Helical minibinder designs against flagellar protein FliL

The site on the flagellar protein FliL posed a problem of mixed chemistry. It spread across strands and a neighboring helix, with hydrophobic side chains interspersed among amides and positive charges. A binder had to cover the nonpolar surface without stranding the polar groups. All complexes were modeled, and every binding outcome here is a prediction from those models, not a measurement.

Target sequence: MRRFALWSTAVLTLWFSTLVQAAEAPDDLLQYIDLKPSFVLNVQSASGKMRYAKIDAAIKVKTRSAAALVEQHMPYVRNIMVMLLSATPGDKLRSVQGREEVRLEALKRIQDFFKKEENRPVADDLLFTAFVVQ

Starting binder, 87 residues: DDEDDEEEEIEEIIEELQKKLDKLFKKLDKIFKKLKENFKKGLSPSEKKKLFLKYAKRLEKIQKKLYKAFEAMEEAKDDDDEEEEEQ

Folding the sequences together gives this model.
């Protein structure tokens, strides 16, 4: 009689404990992190006329932790971009194939940085979201 | 005559901003040359990272100034176009 009531109480407490353990928040979050402000480059034409370009870029991440890591290391990520883009010939940046090669190299350098610092690539992709020539 | 003077004034603003952009790009080139020369000295991986982070603040500051000068130059060109369209 009273011993059956004790068993029912024990079952309820076990179920309550499992509900608490199942409350973990998912980490999955597809997000694009903008690398603001725009990158401004010197792009010289074949005629020798001085041109300037403004480039916008974003990093695709798949998790909240990856987004936080990109934001935490933003100055270094931006520095990688500045160094790579500034070292790229203007003719290469103006061509579709050249921009794709630079985009892939930028992604590789950013992933290599995060592999060394965080033991994972962190960045899923890099996108050039705008290109404006003056 | 007034229109000619206004166009000449806008062109002078754009030219001054272009000179500012060119000076900023020269500062960037000096930093990149310094980084290249220091990396040839056989630095350890930790020394290379420390050097890279040291220059990261300078590069970011120069890029902010480049962005502001470029935006000011674009604004000067847009103001010129808007005056023509409003007439």
């Amino acid at each position: 009689m009273r011993r059956f009531a004790l068993w029912s109480t024990a079952v309820l407490t076990l179920w309550f404990s499992t509900l608490v353990q199942a409350a973990e928040a998912p980490d999955d979050l597809l997000q694009y992190i903008d690398l603001k402000p725009s990158f401004v480059l010197n792009v010289q034409s074949a005629s020798g006329k001085m041109r300037y370009a403004k480039i916008d870029a974003a990093i695709k991440v798949k998790t909240r932790s990856a987004a936080a890591l990109v934001e935490q290391h933003m100055p270094y990520v931006r520095n990688i971009m500045v160094m790579l883009l500034s070292a790229t010939p203007g003719d290469k940046l103006r061509s579709v194939q050249g921009r794709e090669e630079v985009r892939l190299e930028a992604l590789k350098r950013i992933q290599d940085f995060f592999k060394k610092e965080e033991n994972r690539p962190v960045a899923d992709d890099l996108l050039f979201t705008a290109f404006v020539v003056q | 005559d007034d229109e000619d003077d206004e166009e000449e004034e806008i062109e002078e603003i754009i030219e001054e901003l272009q000179k500012k952009l060119d000076k900023l790009f020269k500062k960037l080139d000096k930093i990149f040359k310094k980084l290249k020369e220091n990396f040839k000295k056989g630095l350890s991986p930790s020394e290379k990272k420390k050097l890279f982070l040291k220059y990261a603040k300078r590069l970011e500051k120069i890029q902010k100034k480049l962005y502001k000068a470029f935006e000011a130059m674009e604004e000067a060109k847009d103001d010129d176009d808007e005056e023509e369209e409003e007439q």

The binder's first helix lay against target L41, N42, Y52 and M83, and its second ran from target Y76 past V40 to K54 and Q134. Each design was made from, and compared with, the best design so far. Edited positions are always the binder's.

1. The edits were Q to A at position 18, F to L at 25, M to F at 73 and E to K at 74. The predicted effect was positive, and all were kept. Binder L25 held target L41, N42 and Y52 but released V40, while A18 preserved a backbone hydrogen bond to Y52. Binder F73 reached target Y52 as well as Q134. Binder K74 gave up a salt bridge to target K54 and a hydrogen bond to Q134, lying along V132 and Q134 instead. Fuller enclosure of the tyrosine may have helped, though no edit was isolated.

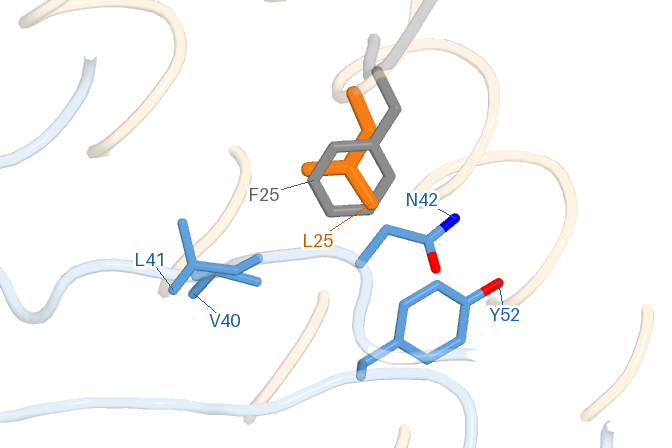
F to L at position 25 near target V40, L41, N42 and Y52, with the old side chain gray, the new one orange and target residues blue. Throughout, dashed lines are the polar contacts of just the one model drawn; the text follows the consensus of the predictions, so the two can differ.

2. L to I at position 59 and F to Y at 70 gave a design far inferior by the score, with no reliable placement on the target. Binder L59 had only grazed target N79, but F70 had nestled among V40, Y52, A53, K54, V132 and Q134. An added hydroxyl may have been hard to accommodate there.

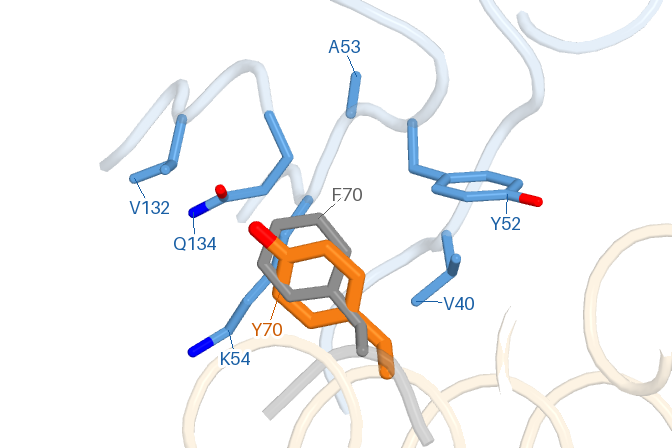
F to Y at position 70, among target V40, Y52, K54 and Q134.

3. The edits were L to M at position 25, F to W at 52, F to M at 73 and K to R at 74. By the model, binding became much less likely, and the complex was uncertain. Binder F52 had fitted against target Y76, N79 and M83, where tryptophan may have been too bulky, but the other edits also disturbed contact positions.

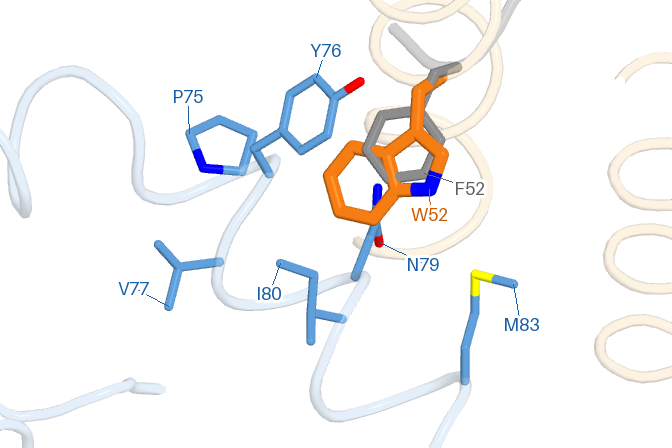
F to W at position 52, near target Y76, N79 and M83.

4. D to A at position 2, K to N at 54 and A to M at 56 had a strongly negative predicted effect. No dependable binding geometry emerged. Binder D2 and K54 had made no lasting target contact, so suspicion fell on crowding at position 56, where alanine had just brushed target N79.

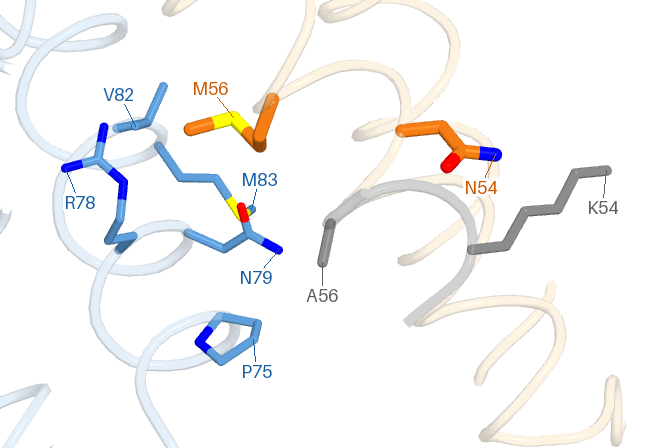
A to M at position 56 and K to N at 54, overlaid on the earlier pose near target P75, R78 and N79.

5. Q to F at position 63 and Y to T at 67 were superior by the score and were carried forward. Binder Q63 had touched target V82, whereas F63 also reached P37 and F39, a nonpolar patch suited to an aromatic ring. The smaller T67 only skimmed the surface around target S38 and K54, and binder K64 gained contact with P37. The new ring was a plausible, unisolated source of the gain.

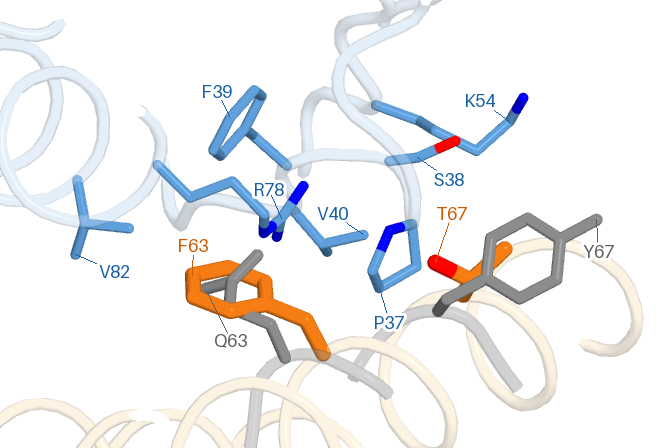
Q to F at position 63 and Y to T at 67, near target P37, S38, F39 and V82.

6. K to E at position 30 and K to A at 64 left the prediction about level, and neither was kept. Position 30 stayed clear of the target, and alanine at 64 reduced the contact with target P37, apparently at little cost.

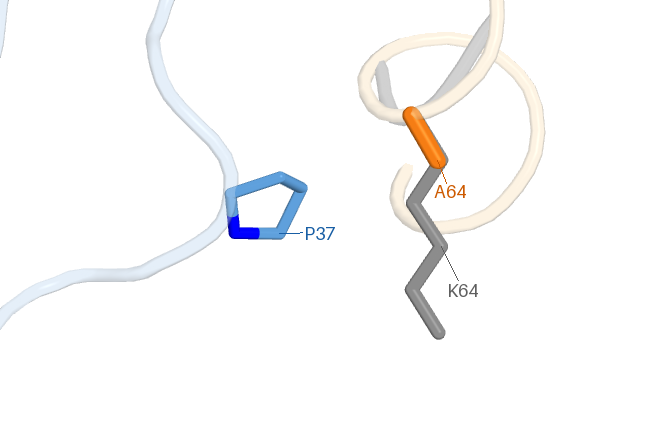
K to A at position 64, beside target P37.

7. With A to M at position 56 and E to D at 60, the design was much less likely to bind, by the model. Binder M56 added target N79 to an existing P75 contact, and D60 exchanged contact with P37 for a salt bridge to R78. These seemingly favorable contacts did not explain the loss.

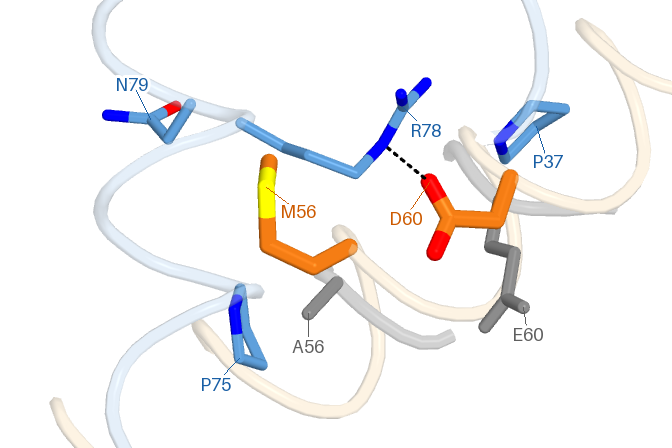
A to M at position 56 and E to D at 60, near target P37, P75, R78 and N79.

8. L to T at position 59 and E to D at 60 had a positive predicted effect, and this became the best design so far. Binder T59 lost leucine's faint contact with target N79, while D60 again paired with R78. The short carboxylate suited that arginine, but it had also been present in design 7, so its surroundings seemed to matter.

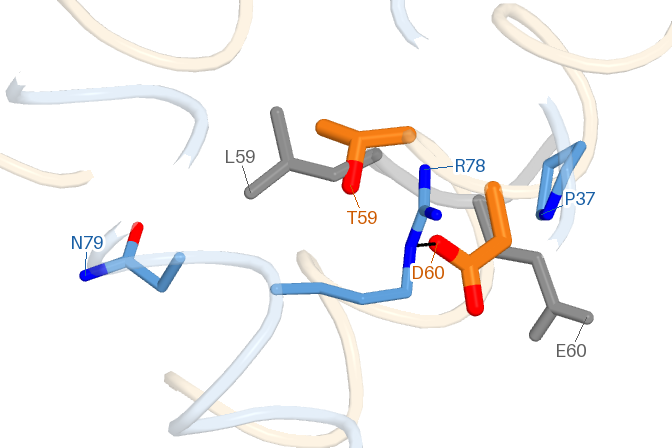
L to T at position 59 and E to D at 60, near target P37, R78 and N79.

9. L to Y at position 25 and F to I at 32 proved far inferior by the score. Binder Y25 lost touch with target Y52, as did the hydrogen bonds from binder A18 and D22. Binder I32 kept target V82 but traded M83 for S86. The first helix appeared to have loosened its hold on the target tyrosine.

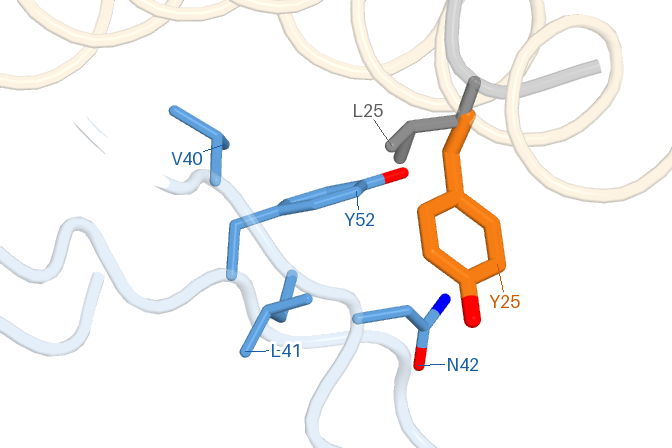
L to Y at position 25, near target L41, N42 and Y52.

10. For K to W at position 49 and D to L at 60, the predicted effect was sharply negative, and the model could not settle on a complex. Binder K49 had been marginal beside target Y76. Leucine could not replace the D60 salt bridge to target R78, although the bulky tryptophan may also have contributed.

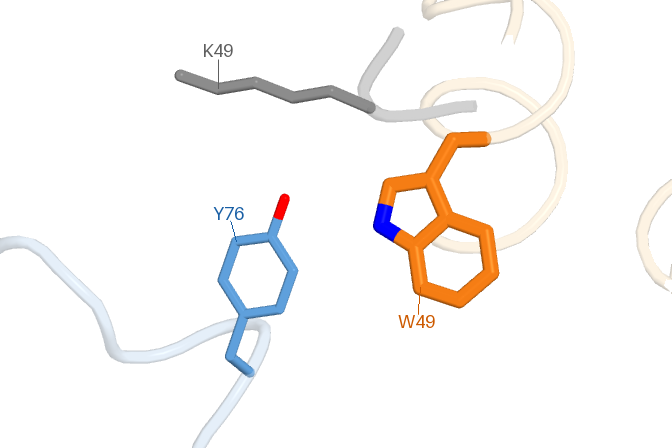
K to W at position 49, overlaid on the earlier pose beside target Y76.

11. The edits were L to I at position 53, F to V at 70, F to Q at 73 and K to R at 77. The design was far less likely to bind, by the model, and lacked a trustworthy pose. Removing both rings that had covered target Y52 and Q134 probably outweighed the conservative edits.

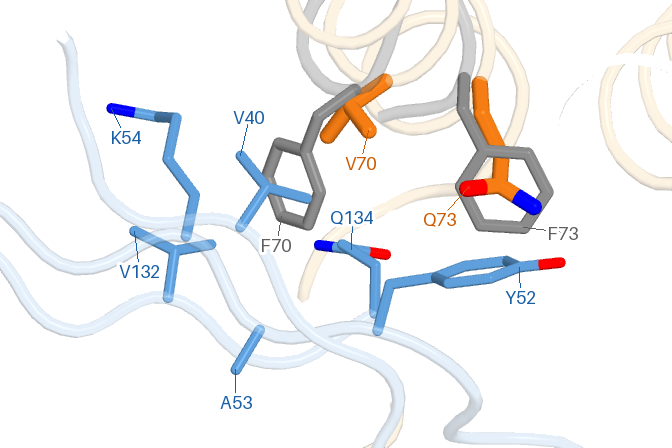
F to V at position 70 and F to Q at 73, overlaid on the earlier pose near target V40, Y52 and Q134.

12. E to L at position 15 and L to H at 25 were heavily inferior by the score, leaving the binder's position unresolved. Binder E15 had formed a salt bridge with target R51, and L25 had rested against L41, N42 and Y52. Losing the charge pair or introducing a polar ring could each have been responsible.

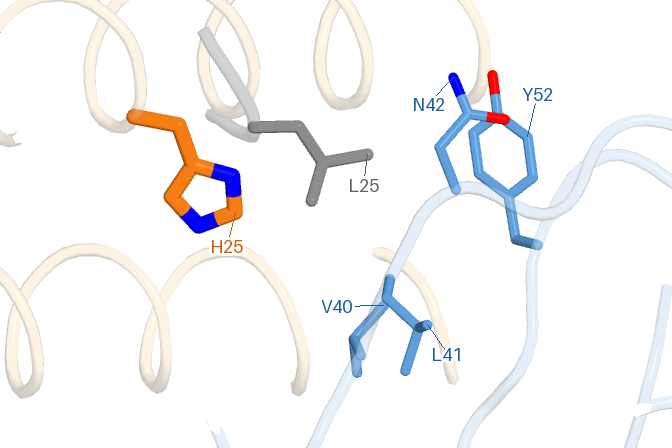
L to H at position 25, overlaid on the earlier pose near target L41, N42 and Y52.

13. A to T at position 18 and L to E at 25 produced a large negative predicted effect and no credible docking. Both positions had bordered target Y52. Threonine is a poorer helix former than alanine, and glutamate probably put an unpaired charge beside target L41.

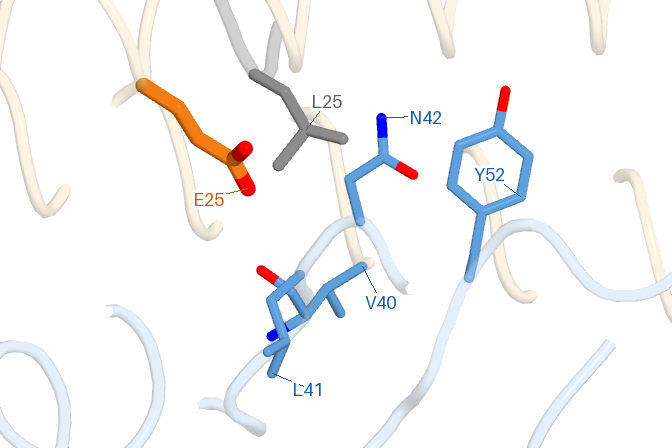
L to E at position 25, overlaid on the earlier pose near target V40, L41, N42 and Y52.

14. The edits were A to M at position 56, E to D at 71 and K to N at 77. By the model, binding became more likely, and all were retained. Binder M56 spanned target P75, R78 and N79, D71 maintained the salt bridge to K54, and N77 settled against Q134. Methionine had fared badly in designs 4 and 7, both with leucine at binder position 59. The smaller T59 may have made room, though the accompanying edits could also explain the difference.

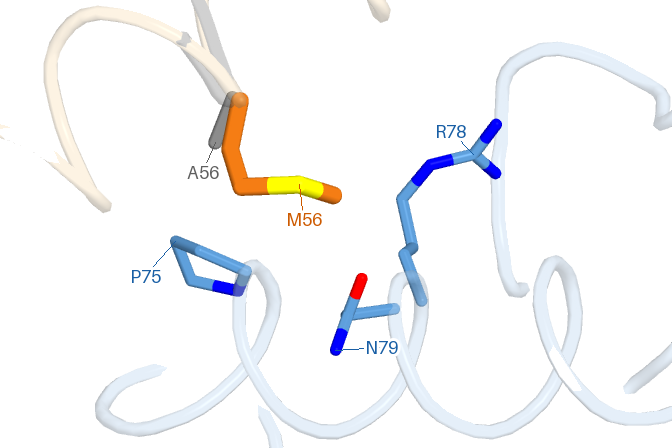
A to M at position 56, near target P75, R78 and N79.

15. L to E at position 25, D to S at 71 and F to V at 73 made the design far inferior by the score, with no convincing complex. Glutamate again replaced the leucine beside target L41, serine removed the charge facing K54, and valine offered less cover for Y52. The blame could not be divided.

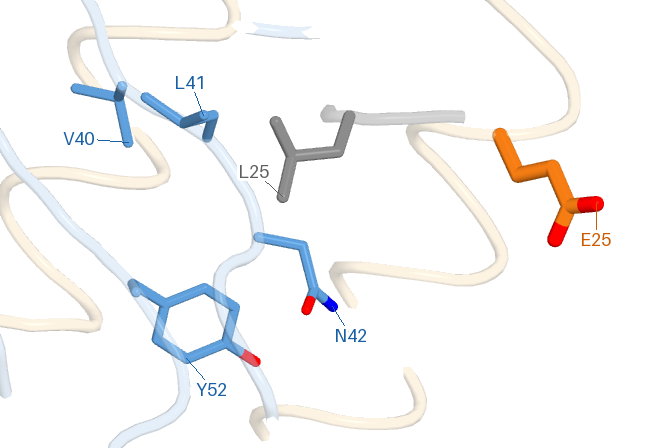
L to E at position 25, overlaid on the earlier pose beside target L41, N42 and Y52.

16. T to G at position 67 and E to A at 86 had an essentially neutral predicted effect and were not adopted. Binder G67 lost the contact with target S38, and F70 slipped from V40, both seemingly tolerable. Position 86 lay in a loop without sustained target contact.

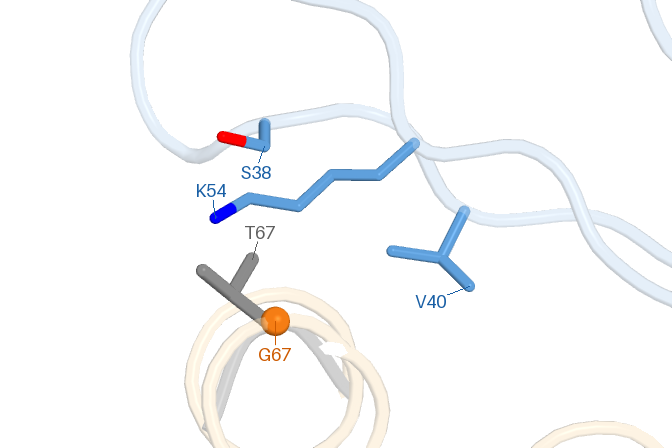
T to G at position 67, near target S38, V40 and K54.

17. With K to A at position 64 and T to G at 67, binding was about as likely as before, by the model, and the best design so far stood. Binder A64 still met target P37, while G67 behaved as in design 16. Neither original side chain appeared essential.

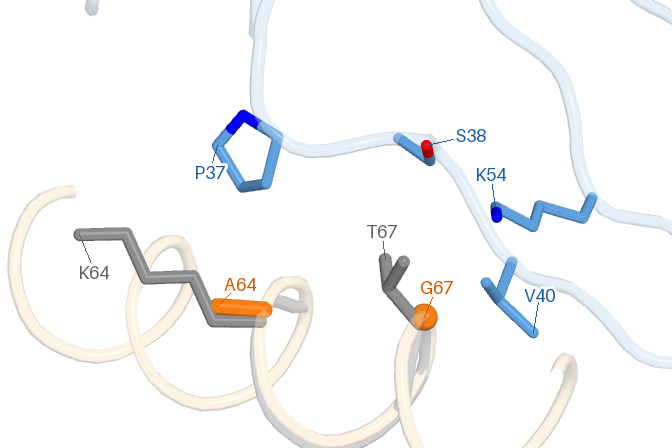
K to A at position 64 and T to G at 67, near target P37, S38 and V40.

18. L to M at position 21 and F to Y at 32 were inferior by the score. Binder M21 still touched target Y52, and Y32 still met V82 and M83. Farther away, binder F70 lost target V40 and N77 lost Q134. A hydroxyl on a nonpolar patch may have shifted the fit, but the local contacts offered no clear explanation.

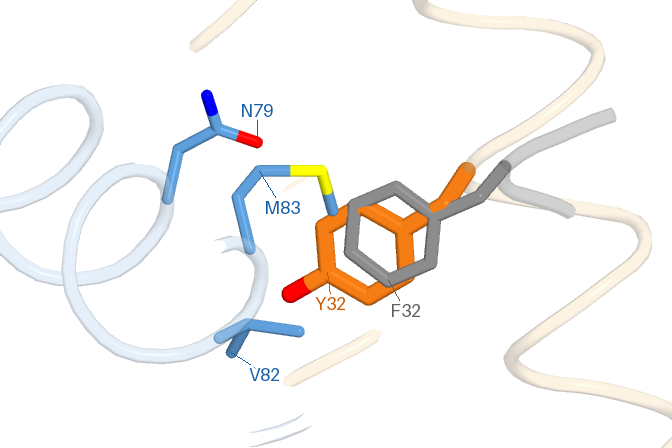
F to Y at position 32, near target N79, V82 and M83.

Design 14 was the overall best, combining the edits of designs 1, 5, 8 and 14. It was far superior to the start by the score, with a confidently predicted interface.

Final sequence: DDEDDEEEEIEEIIEELAKKLDKLLKKLDKIFKKLKENFKKGLSPSEKKKLFLKYMKRTDKIFKKLTKAFDAFKEANDDDDEEEEEQ

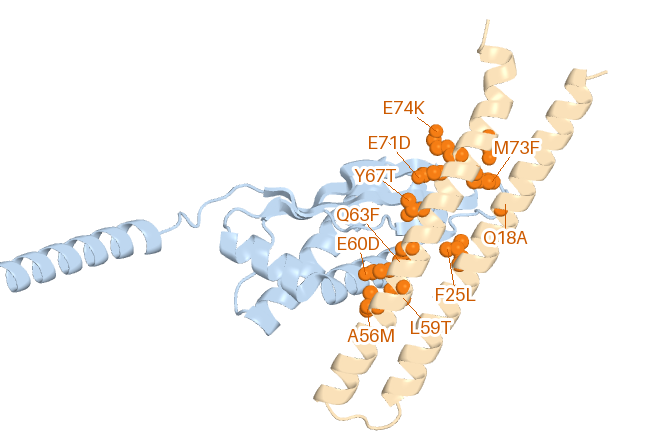
The whole final complex, with the target pale blue, the binder pale orange and side chains that differ from the start as orange spheres.

The predictions favored hydrophobic cover of both the target's strands and its helix. On the strands, binder L21, L25, F70 and F73 surrounded target Y52, with F70 also spanning V40 to Q134. Binder F63 covered target P37, F39 and V82. On the target helix, binder F32 met V82 and M83, F52 met P75, Y76 and N79, and M56 was favored in a design with the smaller T59. Aspartates at binder positions 60 and 71 answered target R78 and K54, while positions 64 and 67 tolerated small residues.

The predictions disfavored polar or charged residues at binder position 25, added hydroxyls at 32 and 70, extra bulk at 52, loss of the rings at 70 and 73, and removal of the acids facing the target's positive charges. Because edits always came in groups, these preferences remained inferences.